# Substitutions in a nanobody against Treponema dihydrofolate reductase

Target, dihydrofolate reductase from Treponema: MIALIAARSKNNVIGKNGRLPWNIPEDLKRFKKLTDGNTVIMGRKTFEDIGAPLVNRFNIVLSRTKKIKTENCITAENFSEALKKAASSDVFIIGGEAVFREALPIVDIMYITEIDAEYSGDTYFPQFELTEFERTEGHKIDTPVPYRYVTYIKKIKIL

Starting nanobody, the binder: QVQLQESGGGLVQAGGSLRLSCAASGRTSELNFMGWFRQAPGTEREFVAAIELSGGKTYYADSVKGRFTISIDKAKNTVYLQMNSLKPEDTAVYYCAAGEAIRLFNNAEYWGQGTQVTVSS

Predicted structure:
């Protein structure tokens, strides 16, 4: 299963200056719970913004110029190489913007936290065709920052 | 679970120094980073500093670079924030924070209850 996991604001922001502009501790716990024990794929800038490989995950960093080869973290030049080198059947694409854009044609499922507030930002979740996905939303969580967990499942074409 | 306990806040004159401490207890083996955020009344909580626990790499907000130093005593699972050349605009509640990628997430899995730092002119 190829999954994408992201959080986005009402105005489609996913980041500002290499950071999330919101504060939702439960979303961070959910991110860890969903990805734990699996393979994560990210762009070089996202890896640098994290600052270290994510613990208890196999980390694949997309880069044509960097070389990383440790037990828990490697580089791959593209998605095809990354998917071949995945250490688990479930693979999570975790960003950033360019990596999400390249991933949209190949994902089976998207776990997106949709934040019901606008934020100033410099990176955005890419446009995608909603009709290609079945959208299932959770209940609204009315903490200081209102949000919902939304799942987009790629529709299977029946021929 | 991880518990974080801050100490070392207080009142200090401008130009003075304080050292904050944050002791971590519980299941600390899962943590990649520890660090500090601060919040003044009427403002958003902002990142101050972080240290990567295994390699010791440090990160600072631009507003505190050269004045604040983050360090760790791994034997005690305790991080320190040495704050020098304090200014009135450093007045805030300082929160210890811990988790993975706390600088990127601008957030953390675990938080202390905060310690007040007041810098008088």
């Amino acid at each position: 299963m190829i999954a994408l996991i992201a959080a986005r604001s009402k105005n489609n922001v996913i980041g500002k200056n290499g950071r999330l502009p919101w504060n939702i501790p439960e979303d961070l716990k959910r991110f860890k719970k969903l990805t734990d024990g699996n393979t994560v794929i990210m762009g070089r800038k996202t890896f640098e913004d994290i600052g270290a490989p994510l613990v208890n995950r196999f980390n694949i960093v997309l880069s044509r110029t960097k070389k990383i080869k440790t037990e828990n973290c490697i580089t791959a030049e593209n998605f095809s190489e990354a998917l071949k080198k995945a250490a688990s059947s479930d693979v999570f694409i975790i960003g950033g913007e360019a990596v999400f854009r390249e991933a949209l044609p190949i994902v089976d499922i998207m776990y997106i936290t949709e934040i019901d507030a606008e934020y100033s930002g410099d990176t955005y979740f890419p446009q995608f065709e909603l009709t290609e996905f079945e959208r299932t939303e959770g209940h609204k969580i009315d903490t200081p920052v209102p949000y919902r967990y939304v799942t987009y499942i790629k529709k299977i074409k029946i021929l | 679970q991880v518990q974080l306990q801050e100490s070392g806040g207080g009142l200090v004159q401008a130009g003075g120094s304080l050292r904050l401490s944050c002791a971590a207890s519980g299941r600390t083996s899962e943590l990649n980073f520890m660090g500090w955020f601060r919040q003044a009344p009427g403002t958003e909580r902002e990142f101050v500093a972080a240290i990567e626990l295994s390699g010791g790499k440090t990160y600072y907000a631009d507003s505190v670079k050269g004045r604040f130093t983050i360090s760790i005593d791994k034997a005690k699972n305790t991080v320190y924030l040495q704050m020098n050349s304090l200014k009135p605009e450093d007045t805030a509640v300082y929160y210890c924070a811990a988790g993975e990628a706390i600088r990127l997430f601008n957030n953390a899995e675990y938080w202390g209850q905060g310690t007040q730092v007041t810098v008088s002119s």

The target site combines helix residues, including Leu28, Phe31, Lys32, Asp49 and Ile50, with loops spanning Asn17 to Ile24 and Gly51 to Arg57. The binder starts with CDR3 residues Leu104 and Phe105 against hydrophobic side chains there. Its Glu30 and Glu109 form salt bridges with target Lys32, and its Glu100 pairs with target Arg57.

Every structure and binding effect described here is a computational prediction, not a measurement. Numbering is sequential along each chain and follows no antibody scheme. Each round alters the baseline, the best binder so far.

## Round 1: p.Phe33Tyr and p.Phe105Tyr

The binder bearing p.Phe33Tyr and p.Phe105Tyr is predicted to stick to the target less well than the baseline. Before the change, Phe33 in CDR1 rests on target Ile50, Gly51 and Ala52, and Phe105 on target Leu20, Leu28 and Phe31. The variant cannot be placed reliably. Burying a hydroxyl in nonpolar surroundings may be costly at either position. The starting design remains the baseline.

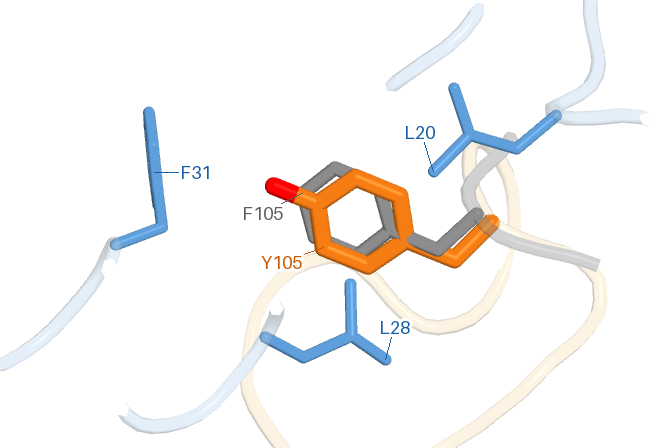
p.Phe105Tyr beside target Leu20, Leu28 and Phe31, with the old side chain gray, the new one orange and target residues blue. Here and below, any dashes link polar atoms that lie close in one sampled model; the text goes by what most predictions agree on, which may be fewer bonds.

## Round 2: p.Asn32Arg, p.Arg103Leu and p.Leu104Trp

Consider p.Asn32Arg, p.Arg103Leu and p.Leu104Trp, which together improve predicted binding. In CDR1, Arg32 keeps the hydrogen bond to the target's Pro53 backbone and adds contact with Val55. Leu103 gives up backbone bonds to target Glu48 and Asp49. Trp104 retains its backbone pairing with target Leu20 and reaches beyond Asp49 and Ile50 to Phe31, Thr46 and Ile94. Fuller packing may explain the gain, though no substitution is isolated. All three carry forward.

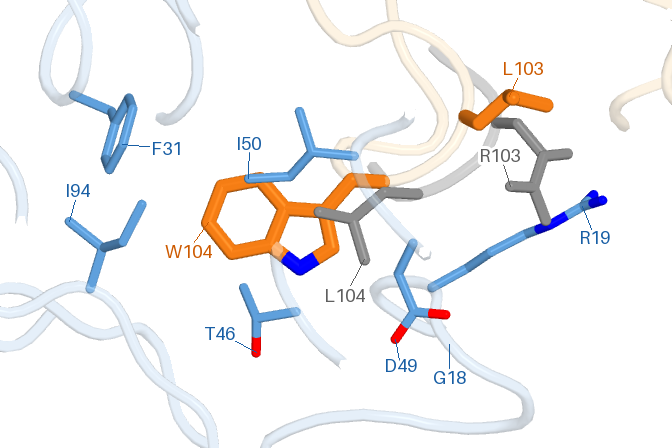
p.Leu104Trp and p.Arg103Leu with target Arg19, Phe31, Thr46, Asp49, Ile50 and Ile94.

## Round 3: p.Phe33Ile

The p.Phe33Ile variant is set against the baseline, and its computed binding is far inferior. The binder's phenyl ring lies on target Gly51 and Ala52, whereas isoleucine makes no lasting contact. Its branched shape may fit poorly beside the neighboring binder loops, but the contacts do not establish why the penalty is so large. Phe33 stays.

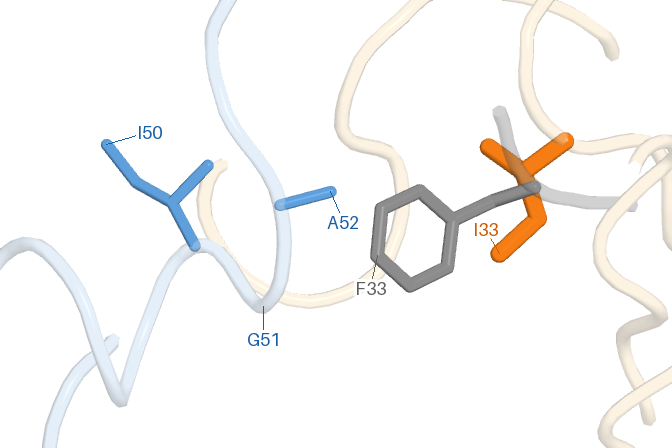
p.Phe33Ile near target Ile50, Gly51 and Ala52.

## Round 4: p.Arg32Gly

Relative to the baseline, p.Arg32Gly is predicted to be highly detrimental to binding. Glycine removes the side chain that bonds to the target's Pro53 backbone and leans on Val55, and no dependable pose emerges. Added flexibility in CDR1 may compound the loss. Arg32 is retained.

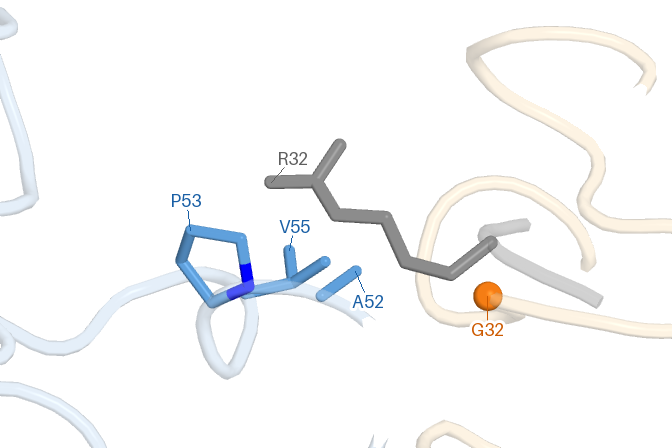
p.Arg32Gly alongside target Ala52, Pro53 and Val55.

## Round 5: p.Glu52Arg, p.Phe105Leu and p.Asn107Asp

With p.Glu52Arg, p.Phe105Leu and p.Asn107Asp, the binder is expected to hold the target much more weakly than the baseline does. Originally, Glu52 in CDR2 only grazes target Ala52, Phe105 meets target Leu28 and Phe31, and Asn107 bonds to target Asn23. The variant's placement is uncertain, so the charge changes and the missing ring all remain possible causes. None is kept.

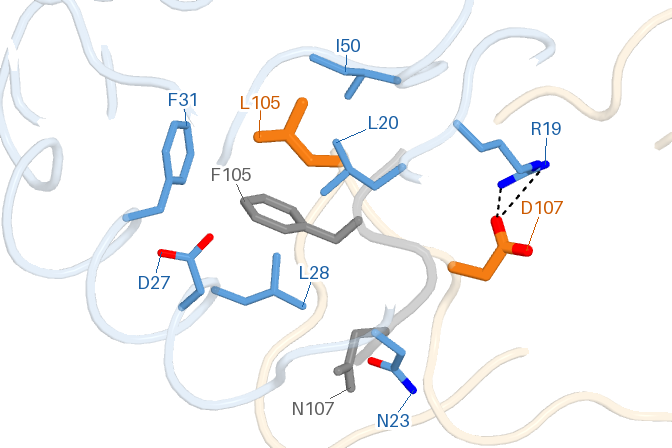
p.Phe105Leu and p.Asn107Asp with target Leu20, Asn23, Asp27, Leu28 and Phe31.

## Round 6: p.Arg32Tyr

Next is p.Arg32Tyr, which worsens modelled binding. Tyrosine still rests against target Val55 but loses the hydrogen bond to the Pro53 backbone. Bulk alone apparently does not replace arginine, whose flexible chain can bring a donor to a backbone carbonyl. The baseline stands.

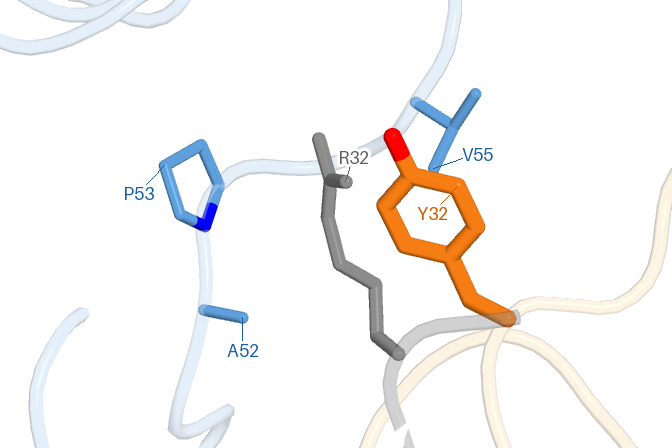
p.Arg32Tyr next to target Ala52, Pro53 and Val55.

## Round 7: p.Phe33Asp and p.Leu103His

Set against the baseline, the variant with p.Phe33Asp and p.Leu103His shows superior predicted binding. Asp33 gives up the ring's contact with target Gly51 and Ala52. Where Leu103 only brushes the target, His103 bonds through its backbone to Arg19, bonds to the Asp49 and Ile50 backbones, and nestles against Ile50. Binder Asn106 also gains a bond to target Asn23.

These polar contacts may drive the gain, though the substitutions are not separated. Since Asp33, like Ile33, makes no steady contact, lost packing alone seems insufficient to explain round 3. Both substitutions enter the baseline.

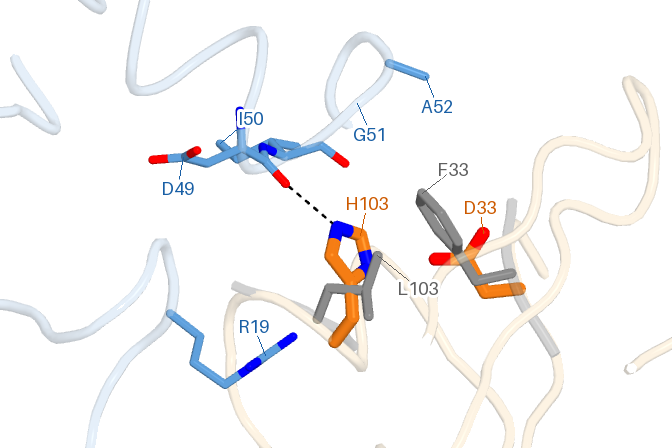
p.Leu103His and p.Phe33Asp with target Arg19, Asp49, Ile50, Gly51 and Ala52.

## Round 8: p.Asn106Gly and p.Asn107Gln

Together, p.Asn106Gly and p.Asn107Gln are likely to be very detrimental to binding. Binder Asn106 bonds to the target's Leu20 backbone and to Asn23, while glycine scarcely reaches Asn23. The longer Gln107 trades contacts with target Ile24 and Leu28 for Asn23 and Pro25. Losing the amide at 106 may loosen this part of CDR3, although either change could contribute. Both are dropped.

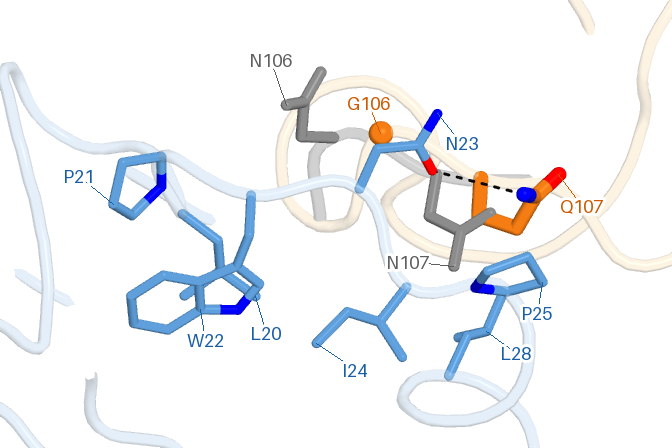
p.Asn107Gln and p.Asn106Gly along target Leu20 to Pro25 and Leu28.

## Round 9: p.Arg32His and p.Ala101His

The binder bearing p.Arg32His and p.Ala101His is predicted to stick about as well as the baseline. His32 keeps contact with target Val55 but loses arginine's bonds, now to the Ile50 and Ala52 backbones. Unlike the small alanine, His101 fits against target Ile50 and Leu54 and bonds to the Val55 backbone. Binder Glu100 gives up its own Leu54 contact and Val55 bond while gaining a salt bridge to target Lys32. Gains and losses may cancel, and the baseline is unchanged.

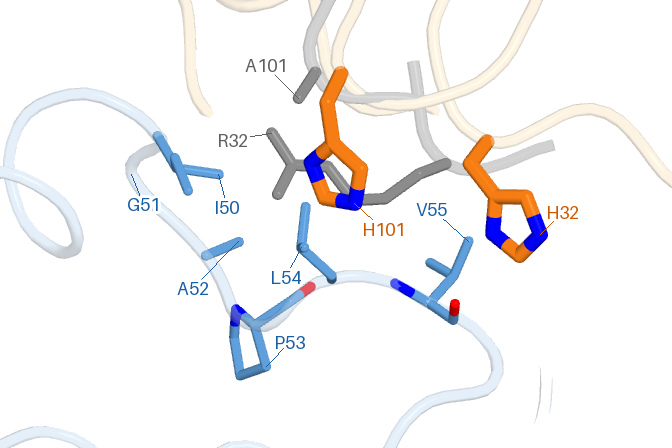
p.Ala101His and p.Arg32His beside target Ile50 to Val55.

## Round 10: p.Glu100Tyr and p.Trp104His

Consider p.Glu100Tyr and p.Trp104His, which sharply worsen computed binding. Tyrosine cannot reproduce the salt bridge from binder Glu100 to target Arg57, and histidine offers target Asp49 and Ile50 a smaller, more polar ring than tryptophan. Either could matter, but the complex is too uncertain to show new contacts. Neither is adopted.

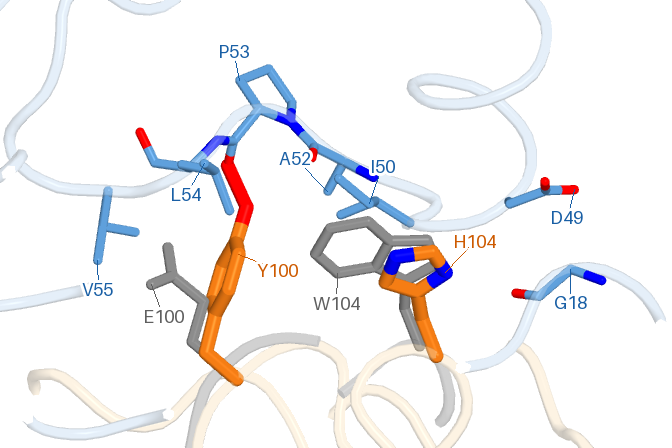
p.Glu100Tyr and p.Trp104His with target Asp49, Ile50, Leu54 and Val55.

## Round 11: p.Asn106Glu and p.Glu109Gln

The variant combining p.Asn106Glu and p.Glu109Gln is compared with the baseline, and its predicted binding is far inferior. Glutamate lacks the side-chain donor that Asn106 can offer the target's Leu20 backbone, while Gln109 lacks the charge that pairs with target Lys32. Both losses are plausible causes, and no credible pose distinguishes them. The baseline holds.

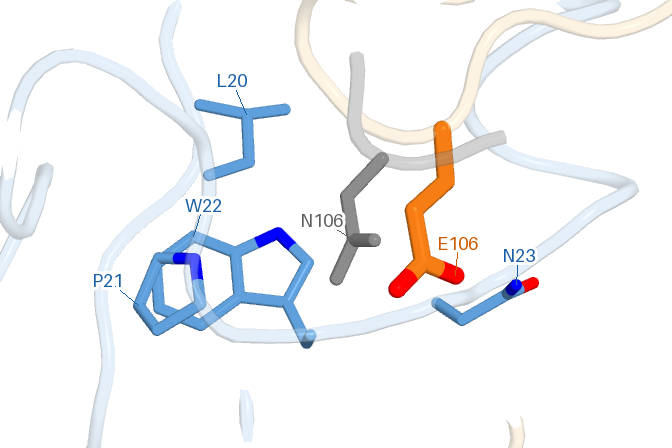
p.Asn106Glu laid onto the baseline pose, with target Leu20, Pro21, Trp22 and Asn23.

## Round 12: p.Arg32Met and p.Ala108Lys

The pair p.Arg32Met and p.Ala108Lys is expected to harm binding severely. Methionine is long and flexible but cannot donate arginine's hydrogen bonds to the target's Ile50 and Ala52 backbones. Lysine puts bulk and charge where Ala108 just skims hydrophobic target Leu28. The variant has no well-defined position, leaving these explanations tentative. Both are discarded.

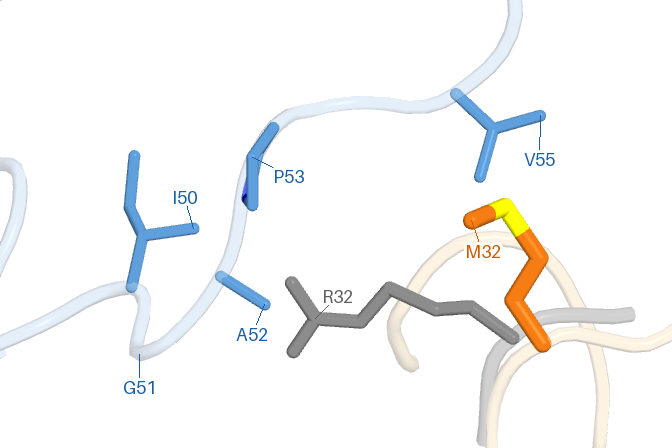
p.Arg32Met laid onto the baseline pose, near target Ile50, Ala52, Pro53 and Val55.

## Round 13: p.Tyr59Leu and p.Phe105Ile

Carrying p.Tyr59Leu and p.Phe105Ile, the binder is predicted to stick far less well than the baseline. Tyr59 in CDR2 covers target Gly51, and Phe105 sits against target Leu28 and Phe31. Branched aliphatic side chains may match these surfaces less well than flat rings, though no reliable complex is obtained. Both rings stay.

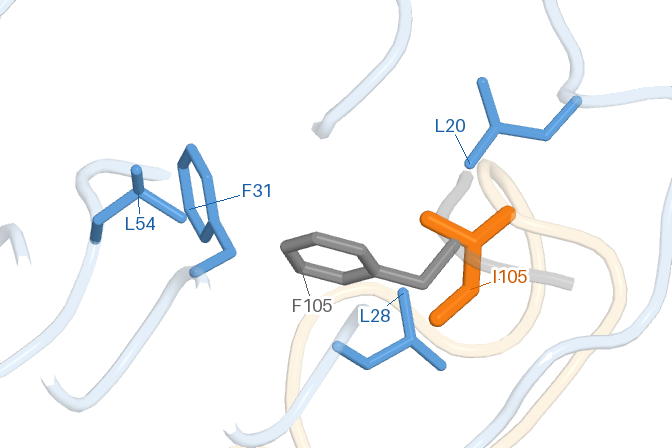
p.Phe105Ile among target Leu20, Leu28, Phe31 and Leu54.

## Round 14: p.Glu100Asp, p.Asn106Ser and p.Asn107Lys

Take p.Glu100Asp, p.Asn106Ser and p.Asn107Lys, which greatly weaken modelled binding. Asp100 keeps its charge but may fall short of target Arg57, and Ser106 may not reach the target's Leu20 backbone. Lys107 replaces a compact amide beside target Ile24 and Leu28 with a long cation. With the pose unresolved, their effects cannot be separated. None carries forward.

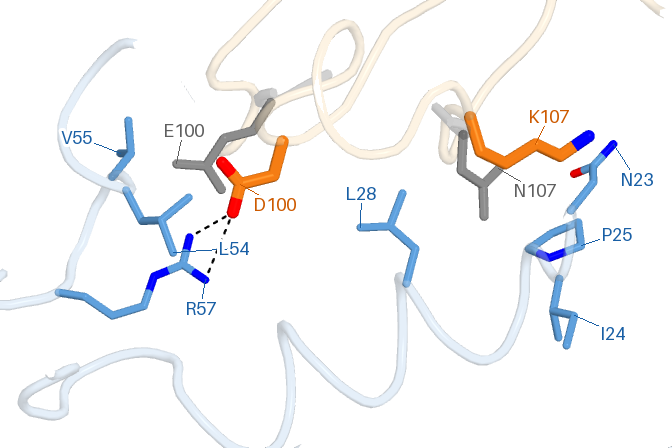
p.Asn107Lys and p.Glu100Asp with target Ile24, Leu28, Leu54, Val55 and Arg57.

## Round 15: p.Arg32Asn, p.His103Leu and p.Phe105Leu

Against the baseline, the variant with p.Arg32Asn, p.His103Leu and p.Phe105Leu has far inferior computed binding. Asn32 still touches target Val55 but loses the bonds to the Ile50 and Ala52 backbones. Leu103 sheds histidine's hydrogen bonds, and Leu105 keeps target Leu28 but loses Phe31. The interface thins in several places, which probably adds up to the penalty. The baseline remains.

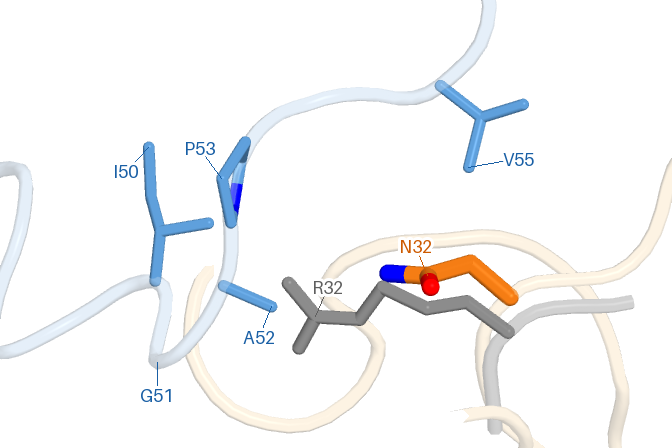
p.Arg32Asn beside target Ile50, Ala52, Pro53 and Val55.

## Round 16: p.His103Arg and p.Asn107Ser

Relative to the baseline, p.His103Arg and p.Asn107Ser are likely beneficial for binding. Arg103 exchanges histidine's contacts with target Asp49 and Ile50 for a bond to the Asn17 backbone, and lies along target Arg19 despite their like charges. Ser107 leaves target Ile24 and Leu28 to bond with and rest on Asn23, while binder Asn106 gains contact with target Leu20. A closer fit to this loop may outweigh the repulsion. Both are kept, with the credit undivided.

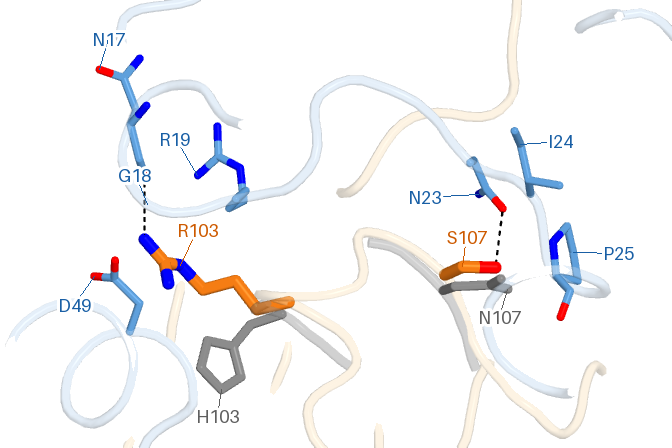
p.His103Arg and p.Asn107Ser with target Asn17, Arg19, Asn23, Ile24 and Asp49.

## Round 17: p.Trp104Tyr

The binder bearing p.Trp104Tyr is predicted to stick to the target better than the baseline. Tyrosine preserves the backbone pairing with target Leu20 and the packing against Asp49 and Ile50, but loses Thr46. Neighboring binder Phe105 now reaches target Leu54, suggesting that the smaller ring lets CDR3 settle more comfortably. Tyr104 joins the baseline.

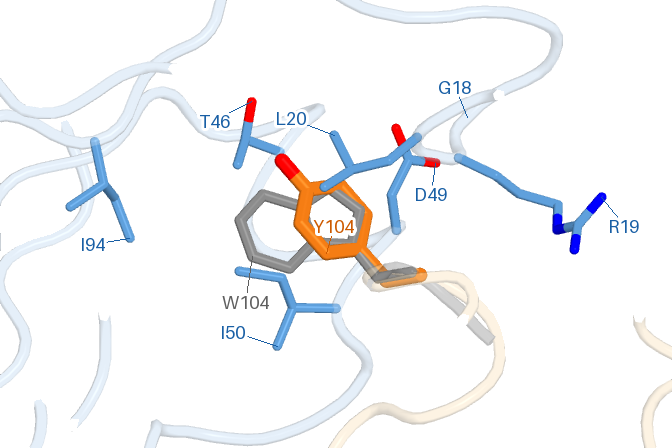
p.Trp104Tyr with target Leu20, Thr46, Asp49, Ile50 and Ile94.

## Round 18: p.Tyr104Asn and p.Ala108Leu

Consider p.Tyr104Asn and p.Ala108Leu, which markedly worsen predicted binding. Asparagine removes the ring lying against target Asp49 and Ile50, and leucine may crowd target Pro25 and Leu28, which Ala108 only grazes. No trustworthy pose is available to tell these effects apart. Neither is kept.

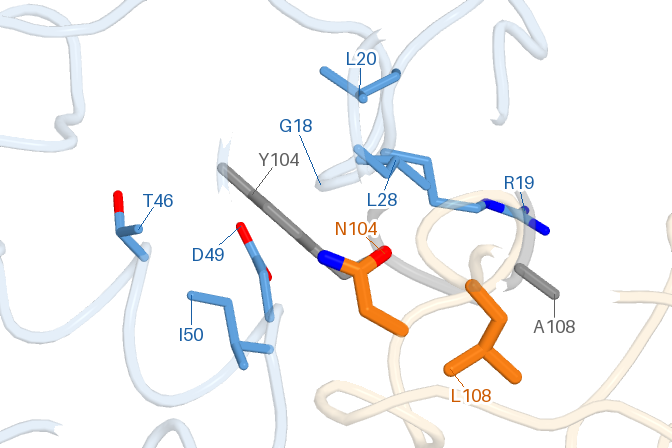
p.Tyr104Asn and p.Ala108Leu with target Leu20, Leu28, Asp49 and Ile50.

## The resulting design

The best design overall comes from round 17: QVQLQESGGGLVQAGGSLRLSCAASGRTSELRDMGWFRQAPGTEREFVAAIELSGGKTYYADSVKGRFTISIDKAKNTVYLQMNSLKPEDTAVYYCAAGEAIRYFNSAEYWGQGTQVTVSS

It carries p.Asn32Arg, p.Phe33Asp, p.Leu104Tyr and p.Asn107Ser, with position 103 back at arginine. Its predicted binding is far better than that of the start, and its interface is modelled with confidence. CDR3 dominates, while framework Phe47 and Trp111 touch target Arg19 and Pro25, respectively.

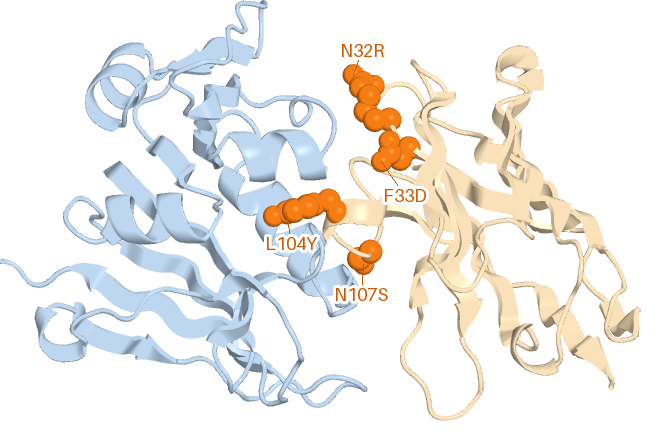
The whole final complex, with the target pale blue, the binder pale orange and side chains that differ from the start as orange spheres.

## What the predictions favor

The predictions favor an aromatic center in CDR3. Tyrosine at binder position 104 outperforms the larger tryptophan against target Asp49 and Ile50, with its backbone paired to Leu20. Phenylalanine at 105 covers target Leu28, Phe31 and Leu54. Variants with tyrosine, leucine or isoleucine at 105, or histidine or asparagine at 104, all fare worse, though always alongside other substitutions.

Around that center, the models favor hydrogen-bonding side chains: arginine at 103, asparagine at 106 and serine at 107, facing the target's Arg19 to Asn23 loop. Binder Glu30 and Glu109 complement target Lys32, and Glu100 complements target Arg57. In CDR1, arginine at 32 is preferred over glycine or tyrosine beside target Val55, although its backbone bonds do not persist in the final model. Position 33 need not touch the target, yet isoleucine there is strongly disfavored.

On the weaker evidence of combined substitutions, the predictions also argue against replacing Asn106, removing or shortening the CDR3 glutamates, placing a charge at 107 and enlarging Ala108.